# Nanobody design against the C-terminal domain of FliG

The target is a flagellar motor switch protein FliG C-terminal domain-containing protein from a Clostridiales bacterium.

Target sequence: MQLDNDTLRKLLELDDESFRSIIRKISIAAGADQAKTEAFASDVSGIKRSLSKMTPAQAEKILNTAGKEKSDEILRIIKGGR

Starting nanobody, numbered sequentially along the chain: DVQLVESGGGLVHPGGSLRLSCAASGRTDSPSLMGWFRQAPGKDREFVAAIFWSNGITYYADSVQGRFTISRDNDKNSVYLQMNSLKPEDTAVYYCAAALMGIGYDEPEYYDYWGRGTQVTVSS

A model of the two together, with the target as the first chain:
């Protein structure tokens, strides 16, 4: 399962509250505790900037850092848009 | 790609101060998180400090809280680590690192780019 440009574009079009909710879910799925989750979620503009410039290879490397089960959950969250 | 170059390391007596610098280049990448890690001989690399680039929020390891200050200069794409009240246990190679996503600010596996490191030695 891989991220495509259409999915990333849809994420970038979300309002900030909806985007932050998805970021919290991704952070939790990656195994981050509450402090790291809130730190990551606080950086909406930085995350959106990174996503807009990210290559597929960079995105895959980040997903692979989390491991297979977590990567599959993260991809489900992103494609679900909730 | 982002290239990171550290400077400012050296030898200092206990209680002294040093200021480390890390210049980021590679113009097309804007990391969301930059940080400092250190590795003492025979030990694993450990988190020191991190700063989120856009909002300026900082995080510190407990062992350096109150003694070290991370800061940034957006115009120069640079981060700094002001190290005060240095102790022999601060002796290590200090690495600058950058992450495209700030998922784990204290976890080295989530940092995408790394510098070569600069040696800091605190000794009488």
């Amino acid at each position: 399962m891989q991220l495509d440009n259409d999915t990333l574009r849809k994420l970038l079009e979300l309002d900030d509250e909806s985007f932050r909710s998805i970021i919290r879910k991704i952070s939790i799925a990656a195994g981050a505790d509450q402090a790291k989750t809130e730190a990551f979620a606080s950086d909406v503009s930085g995350i959106k900037r990174s996503l807009s410039k990210m290559t597929p290879a960079q995105a895959e490397k980040i997903l692979n850092t989390a491991g297979k089960e977590k990567s599959d959950e993260i991809l489900r969250i992103i494609k679900g848009g909730r | 790609d982002v290239q990171l170059v550290e400077s400012g390391g050296g030898l200092v007596h206990p209680g002294g101060s040093l200021r480390l610098s890390c210049a980021a280049s590679g113009r097309t990448d804007s990391p969301s998180l930059m940080g400092w890690f250190r590795q003492a001989p025979g030990k694993d690399r450990e988190f020191v400090a991190a700063i989120f680039w856009s909002n300026g929020i900082t995080y510190y390891a407990d062992s350096v809280q109150g003694r070290f200050t991370i800061s940034r200069d957006n115009d120069k794409n640079s981060v700094y680590l002001q190290m005060n009240s240095l102790k022999p246990e601060d002796t290590a190679v200090y690495y600058c690192a950058a992450a495209l996503m700030g998922i784990g600010y204290d976890e080295p596996e989530y940092y995408d780019y790394w510098g070569r490191g600069t040696q800091v030695t605190v000794s009488s």

All structures and binding effects described here are predictions rather than measurements, and they may be mistaken.

## 1. S32Y and E109N

The first candidate combines S32Y in CDR1 with E109N in CDR3 and is predicted to weaken binding relative to the starting design. Binder S32 hydrogen-bonds to target D43 and lies against G46. Tyrosine gives up that bond, reaching instead to the backbone of target F40 and to I47, while N109 only grazes target T65, against which the glutamate rested. Elsewhere, binder S54 gains a bond to target D43, but other contacts disappear, including the salt bridge from binder E107 to target K36. The starting design remains the current lead.

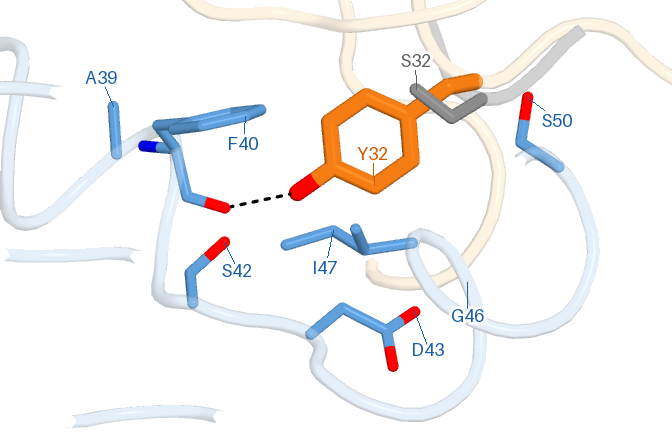
S32Y near target F40, D43, G46 and I47, with the old side chain gray, the new one orange and target residues blue. Each close-up shows one of several predicted models, with close polar atoms joined by dashes; the text goes by what most predictions agree on, which may be fewer bonds.

## 2. F52T

F52T, in CDR2, is predicted to weaken binding severely. The original phenylalanine covers target A39 and D43, whereas the threonine candidate has no reliable placement on the target. A short, polar side chain probably cannot replace the broad surface of the ring, so F52 stays.

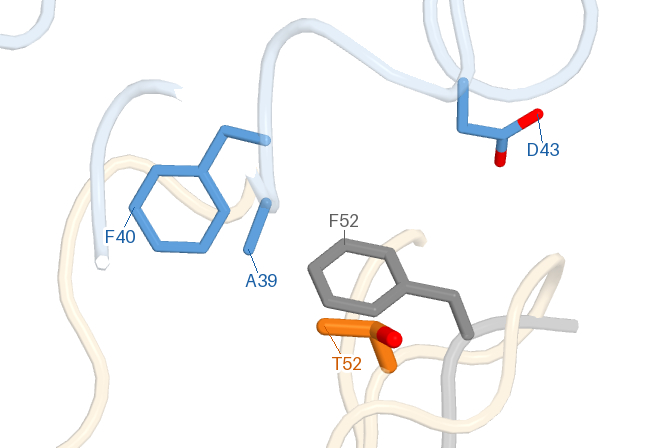
F52T with target A39, F40 and D43.

## 3. L100V and Y110N

Weaker binding is predicted for the CDR3 pair L100V and Y110N. Valine preserves the hydrogen bond from the binder backbone to target S50 but no longer reaches M54. Asparagine makes no lasting contact where tyrosine leaned on target T65. Binder M101 also loses target I62, binder E109 loses T65, and binder S54 loses its bond to R49. Both edits remove nonpolar surface, and either could be responsible. Neither is kept.

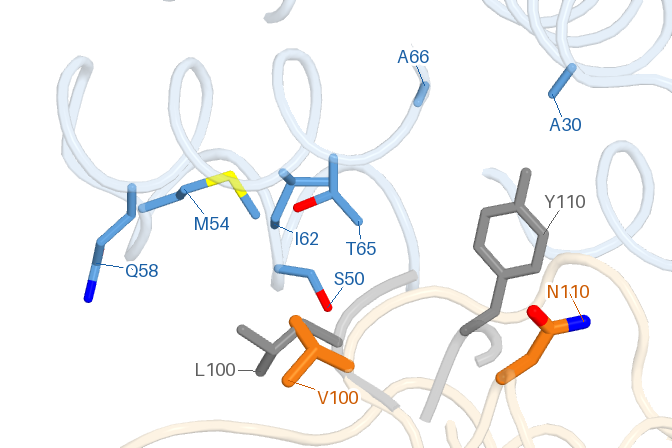
L100V and Y110N with target S50, M54, I62 and T65.

## 4. M101F and Y113T

With M101F and Y113T, both in CDR3, binding is predicted to stay about the same. Binder M101 occupies a largely hydrophobic site formed by target F40, I47, S50, L51, M54 and I62. Phenylalanine touches the same residues, suggesting that the site can accept a nonpolar ring. Y113T removes only a marginal contact with target Q58. Binder S32 gains hydrogen bonds to target S50 and the G46 backbone, while binder E109 and Y110 lose T65. The current lead is unchanged.

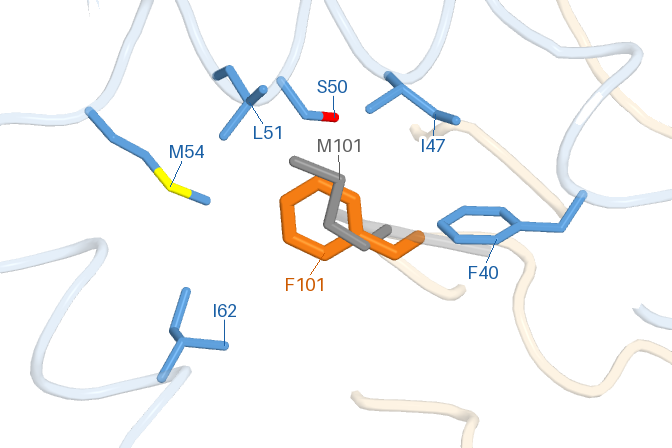
M101F among target F40, I47, S50, L51, M54 and I62.

## 5. S32G

The single CDR1 edit S32G is predicted to weaken binding. Without a side chain, the position loses its hydrogen bond to target D43 and its contact with G46, and merely brushes S50. Tyrosine also forfeits the D43 bond, so a small hydroxyl donor appears well suited to this carboxylate. Serine is retained.

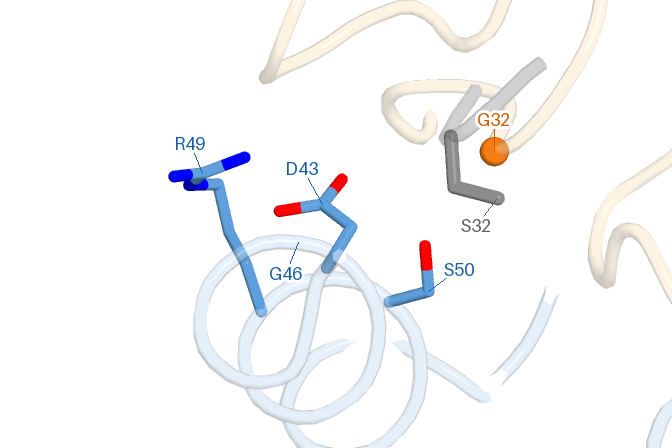
S32G beside target D43, G46, R49 and S50.

## 6. M101Y

For M101Y in CDR3, the prediction is much weaker binding. The candidate cannot be placed with confidence, whereas methionine settles among target F40, I47, L51 and their neighbors. Tyrosine differs from the apparently tolerated phenylalanine only by a hydroxyl, which may be too polar or too long for this hydrophobic site. The current lead keeps M101.

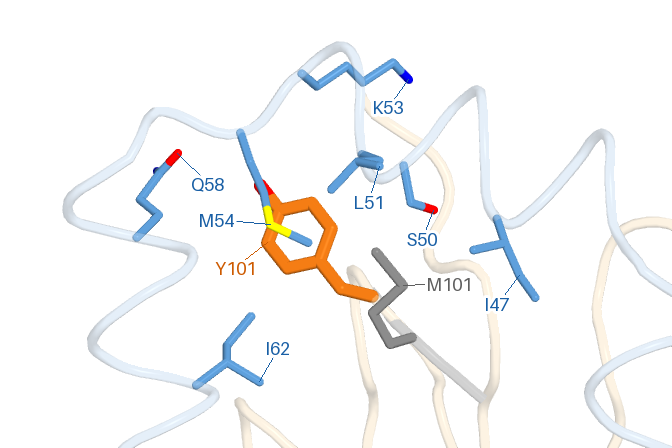
M101Y with target I47, L51, M54 and I62.

## 7. N55S and Y59L

Together, the CDR2 edits N55S and Y59L are predicted to weaken binding. Binder N55 hydrogen-bonds to the side chain and backbone of target S42, and the shorter serine exchanges this for a bond from its own backbone to D43. Leucine still touches target A39, as tyrosine did, but binder Y105 loses A39 and binder E107 loses its salt bridge to K36. Losing the S42 bonds is a plausible cause, although the edits cannot be separated. Both are dropped.

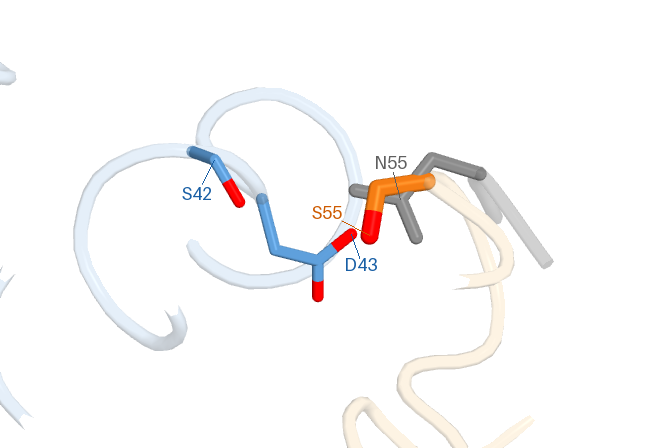
N55S beside target S42 and D43.

## 8. S30Y and S54E

S30Y in CDR1 and S54E in CDR2 are predicted to strengthen binding. Binder S30 rested against target R49, while Y30 lies against K53 and bonds through its backbone to S50. At binder position 54, a hydrogen bond to target R49 becomes a salt bridge, with the longer glutamate also lying against the arginine. The backbone of binder D29 gains a bond to R49 as well. An acid and an aromatic ring plausibly complement this basic stretch of helix, though their individual shares are unknown. This candidate becomes the current lead.

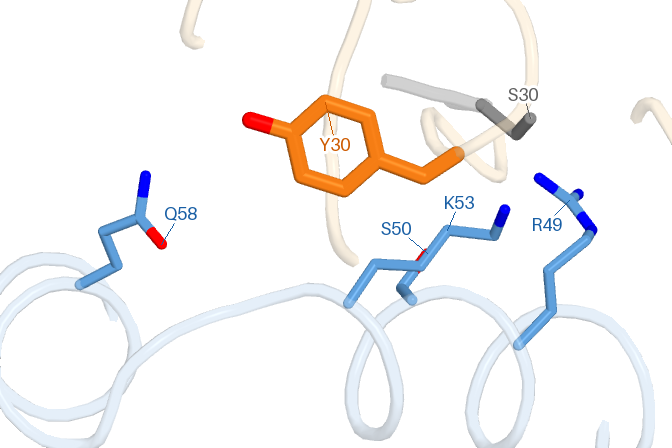
S30Y with target R49, S50, K53 and Q58.

## 9. L100I and D106L

A large weakening of binding is predicted when L100I and D106L are introduced into CDR3. In the current lead, binder L100 contacts target M54 and I62 and bonds through its backbone to S50, while binder D106 forms a salt bridge with target K36. No dependable complex emerges for the candidate. Leucine cannot pair with the lysine's charge, and isoleucine, branched near the backbone like valine, may fit poorly at position 100. Neither edit is adopted.

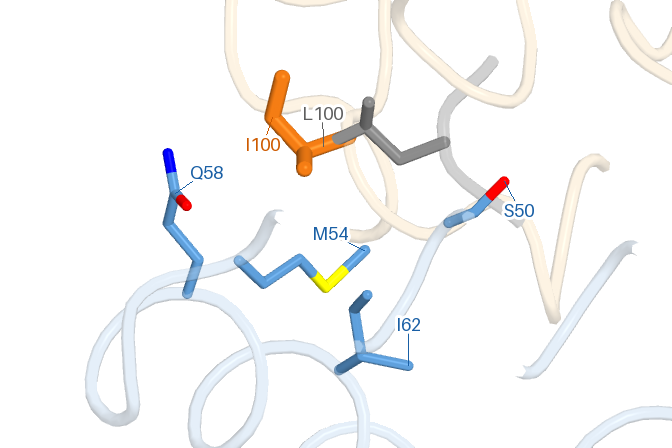
L100I with target S50, M54, Q58 and I62.

## 10. W53H and M101E

W53H in CDR2 and M101E in CDR3 are predicted to weaken binding greatly. Binder W53 has only a glancing contact with target R49, whereas binder M101 fills the site around target F40, I47 and L51. The candidate's position on the target is unresolved. Burying a carboxylate among nonpolar residues is the likelier cause, consistent with M101Y, but the tryptophan could also help shape its loop. The current lead stands.

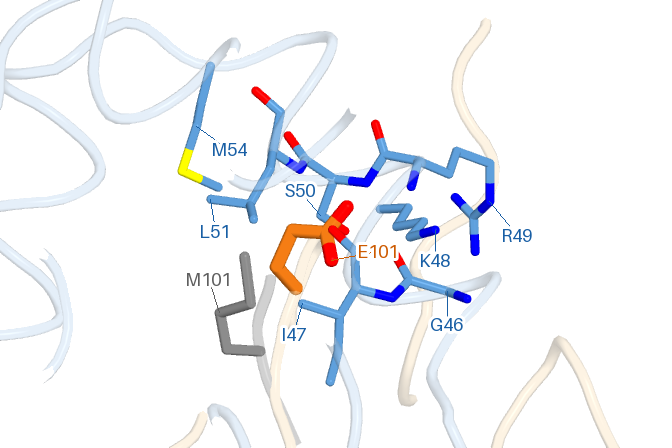
M101E laid onto the earlier design's pose, near target I47, S50, L51 and M54.

## 11. Y105R and Y110K

The CDR3 edits Y105R and Y110K give a candidate predicted to weaken binding sharply. Binder Y105 lies against target K36 and A39, and binder Y110 against T65. With both rings replaced by flexible, positively charged chains, no credible arrangement of the complex is found. Lost aromatic surface and repulsion between binder R105 and target K36 could each contribute. The edits are discarded.

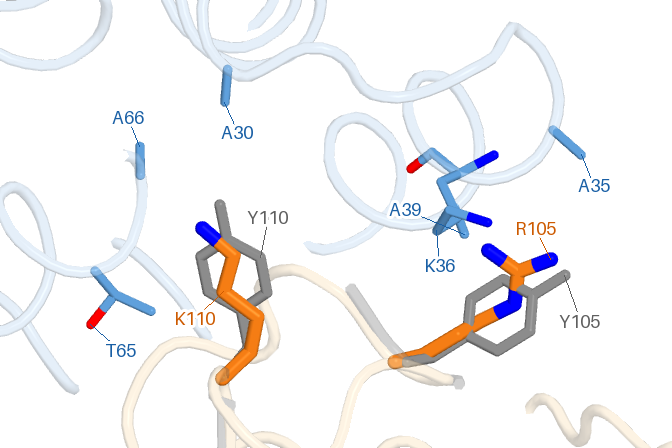
Y105R and Y110K laid onto the earlier design's pose, near target K36, A39, T65 and A66.

## 12. Y110W

Y110W, alone in CDR3, is predicted to strengthen binding. Tyrosine contacts only target T65, while tryptophan keeps that contact and extends to A30, I62 and A66. The larger ring system probably gains by covering more of this mostly nonpolar helical surface. That reading also fits the poorer candidates carrying asparagine or lysine here. W110 joins Y30 and E54 in the current lead.

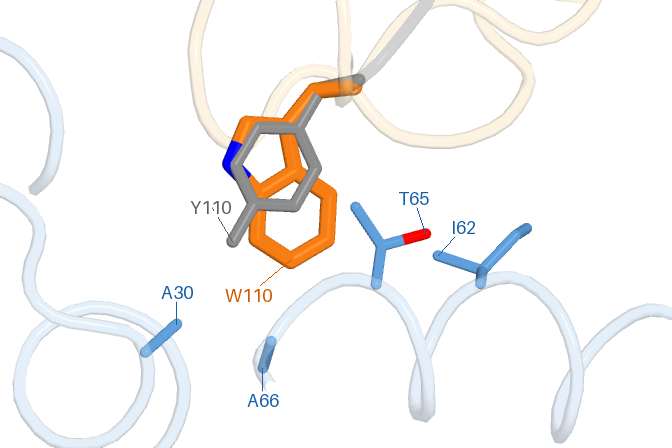
Y110W with target A30, I62, T65 and A66.

## 13. F52M

Binding is predicted to weaken with the CDR2 edit F52M. Methionine retains the contact with target A39 but not that with D43, and binder S32 loses target G46. The penalty is milder than for threonine on the starting design. This suggests that nonpolar bulk supplies part of what the position needs, and a flat ring supplies more. F52 is kept.

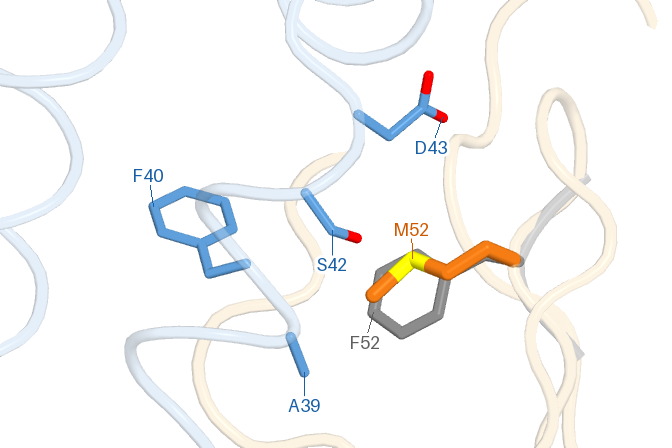
F52M with target A39, F40, S42 and D43.

## 14. I103L and G104Y

The adjacent CDR3 edits I103L and G104Y are predicted to weaken binding substantially. Leucine keeps the isoleucine's contact with target F40 and adds S27. Where glycine only skimmed target K36, tyrosine rests against K36 and A32 and hydrogen-bonds to the backbone of target A30, G31 and A32. However, binder E107 loses its salt bridge to target K36, and binder W110 loses A30. The contacts do not readily explain so large a decline, though the loop may need glycine's conformational freedom. The current lead is retained.

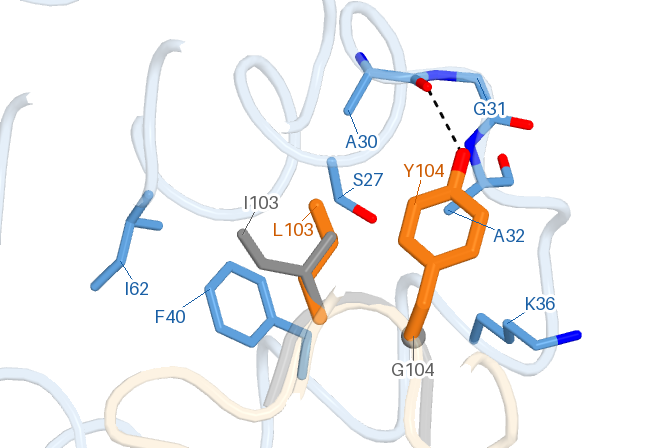
I103L and G104Y with target S27, A30, G31, A32, K36 and F40.

## 15. F52S and E54S

Much weaker binding is predicted for F52S with E54S, the latter restoring a starting residue of CDR2. Both serines hydrogen-bond to target D43. In exchange, the ring over target A39 is gone, as are the glutamate's salt bridge to R49 and its contact with G46. Binder Y30 gains target M54, but binder S32 loses G46 and binder N55 loses a bond to S42. The new polar contacts apparently cannot make up for these losses, in keeping with the other replacements of F52. Neither edit is carried forward.

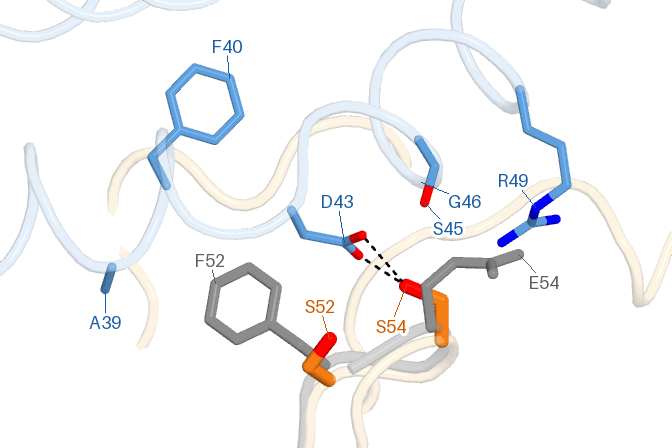
F52S and E54S with target A39, D43, G46 and R49.

## 16. Y59V and D106G

Y59V in CDR2, combined with D106G in CDR3, is predicted to weaken binding markedly. Valine scarcely reaches target A39, against which tyrosine rested, and glycine abolishes the aspartate's salt bridge to K36. Binder D29 also loses the salt bridge it makes with target K53 in the current lead. New contacts from binder F52 to target F40 and from binder N55 to D43 appear not to compensate. As with D106L, the lost charge is a likely factor but is not isolated. Both edits are set aside.

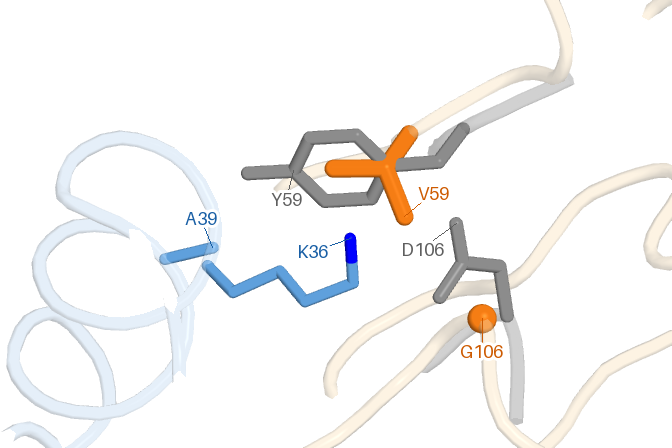
Y59V and D106G with target K36 and A39.

## 17. Y30D and I103F

Y30D in CDR1 and I103F in CDR3 are predicted to weaken binding. Aspartate keeps the backbone bond to target S50 and forms salt bridges with R49 and K53. Phenylalanine extends the contact at position 103 from target F40 to I26, S27 and A30. Binder D29, however, gives up target R49 and K53 for a bond to Q58, while binder F52 gains target F40 and binder E54 gains a backbone bond to D43. The adjacent aspartates may compete for the same partners, but the contacts alone leave the decline unexplained. The current lead is unchanged.

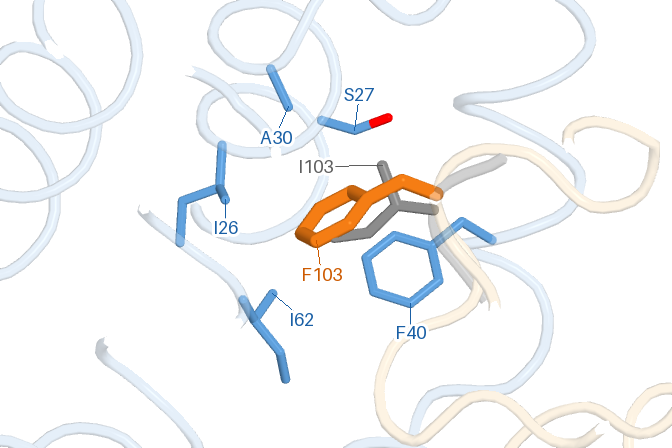
I103F with target I26, S27, A30, F40 and I62.

## The final design and what the target favors

The best design is candidate 12, carrying S30Y, S54E and Y110W. It is predicted to bind far more strongly than the starting nanobody, with moderate confidence in the modelled interface.

Final sequence: DVQLVESGGGLVHPGGSLRLSCAASGRTDYPSLMGWFRQAPGKDREFVAAIFWENGITYYADSVQGRFTISRDNDKNSVYLQMNSLKPEDTAVYYCAAALMGIGYDEPEWYDYWGRGTQVTVSS

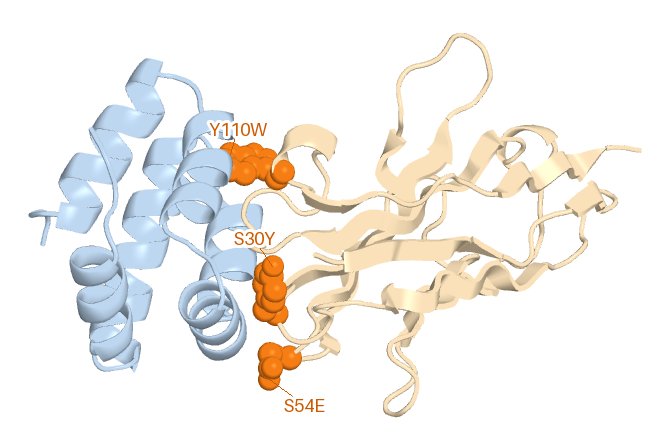
The final complex, with the target pale blue, the binder pale orange and side chains that differ from the start as orange spheres.

The predictions favor a hydrophobic center with complementary charges around it. Binder position 101 needs a nonpolar side chain, methionine or possibly phenylalanine, for the site lined by target F40, I47, L51, M54 and I62, with L100 and I103 alongside. Single edits support phenylalanine at binder position 52 over target A39 and D43, tryptophan at 110 against target A30, I62, T65 and A66, and serine at 32 to bond with target D43.

Paired edits give less direct support for the rest. They favor binder E54 opposite target R49, Y30 and D29 beside target K53, and D106 and E107 facing target K36. They also favor keeping binder N55 for target S42, and Y59 and Y105 against target A39.

The changes to avoid are polar or charged groups at binder position 101, smaller side chains at 52 and 110, and probably the loss of the acid at 106, a positive charge at 105 or bulk at 104. Added contacts alone are a poor guide, since candidates that gain them while displacing existing salt bridges are predicted to bind more weakly.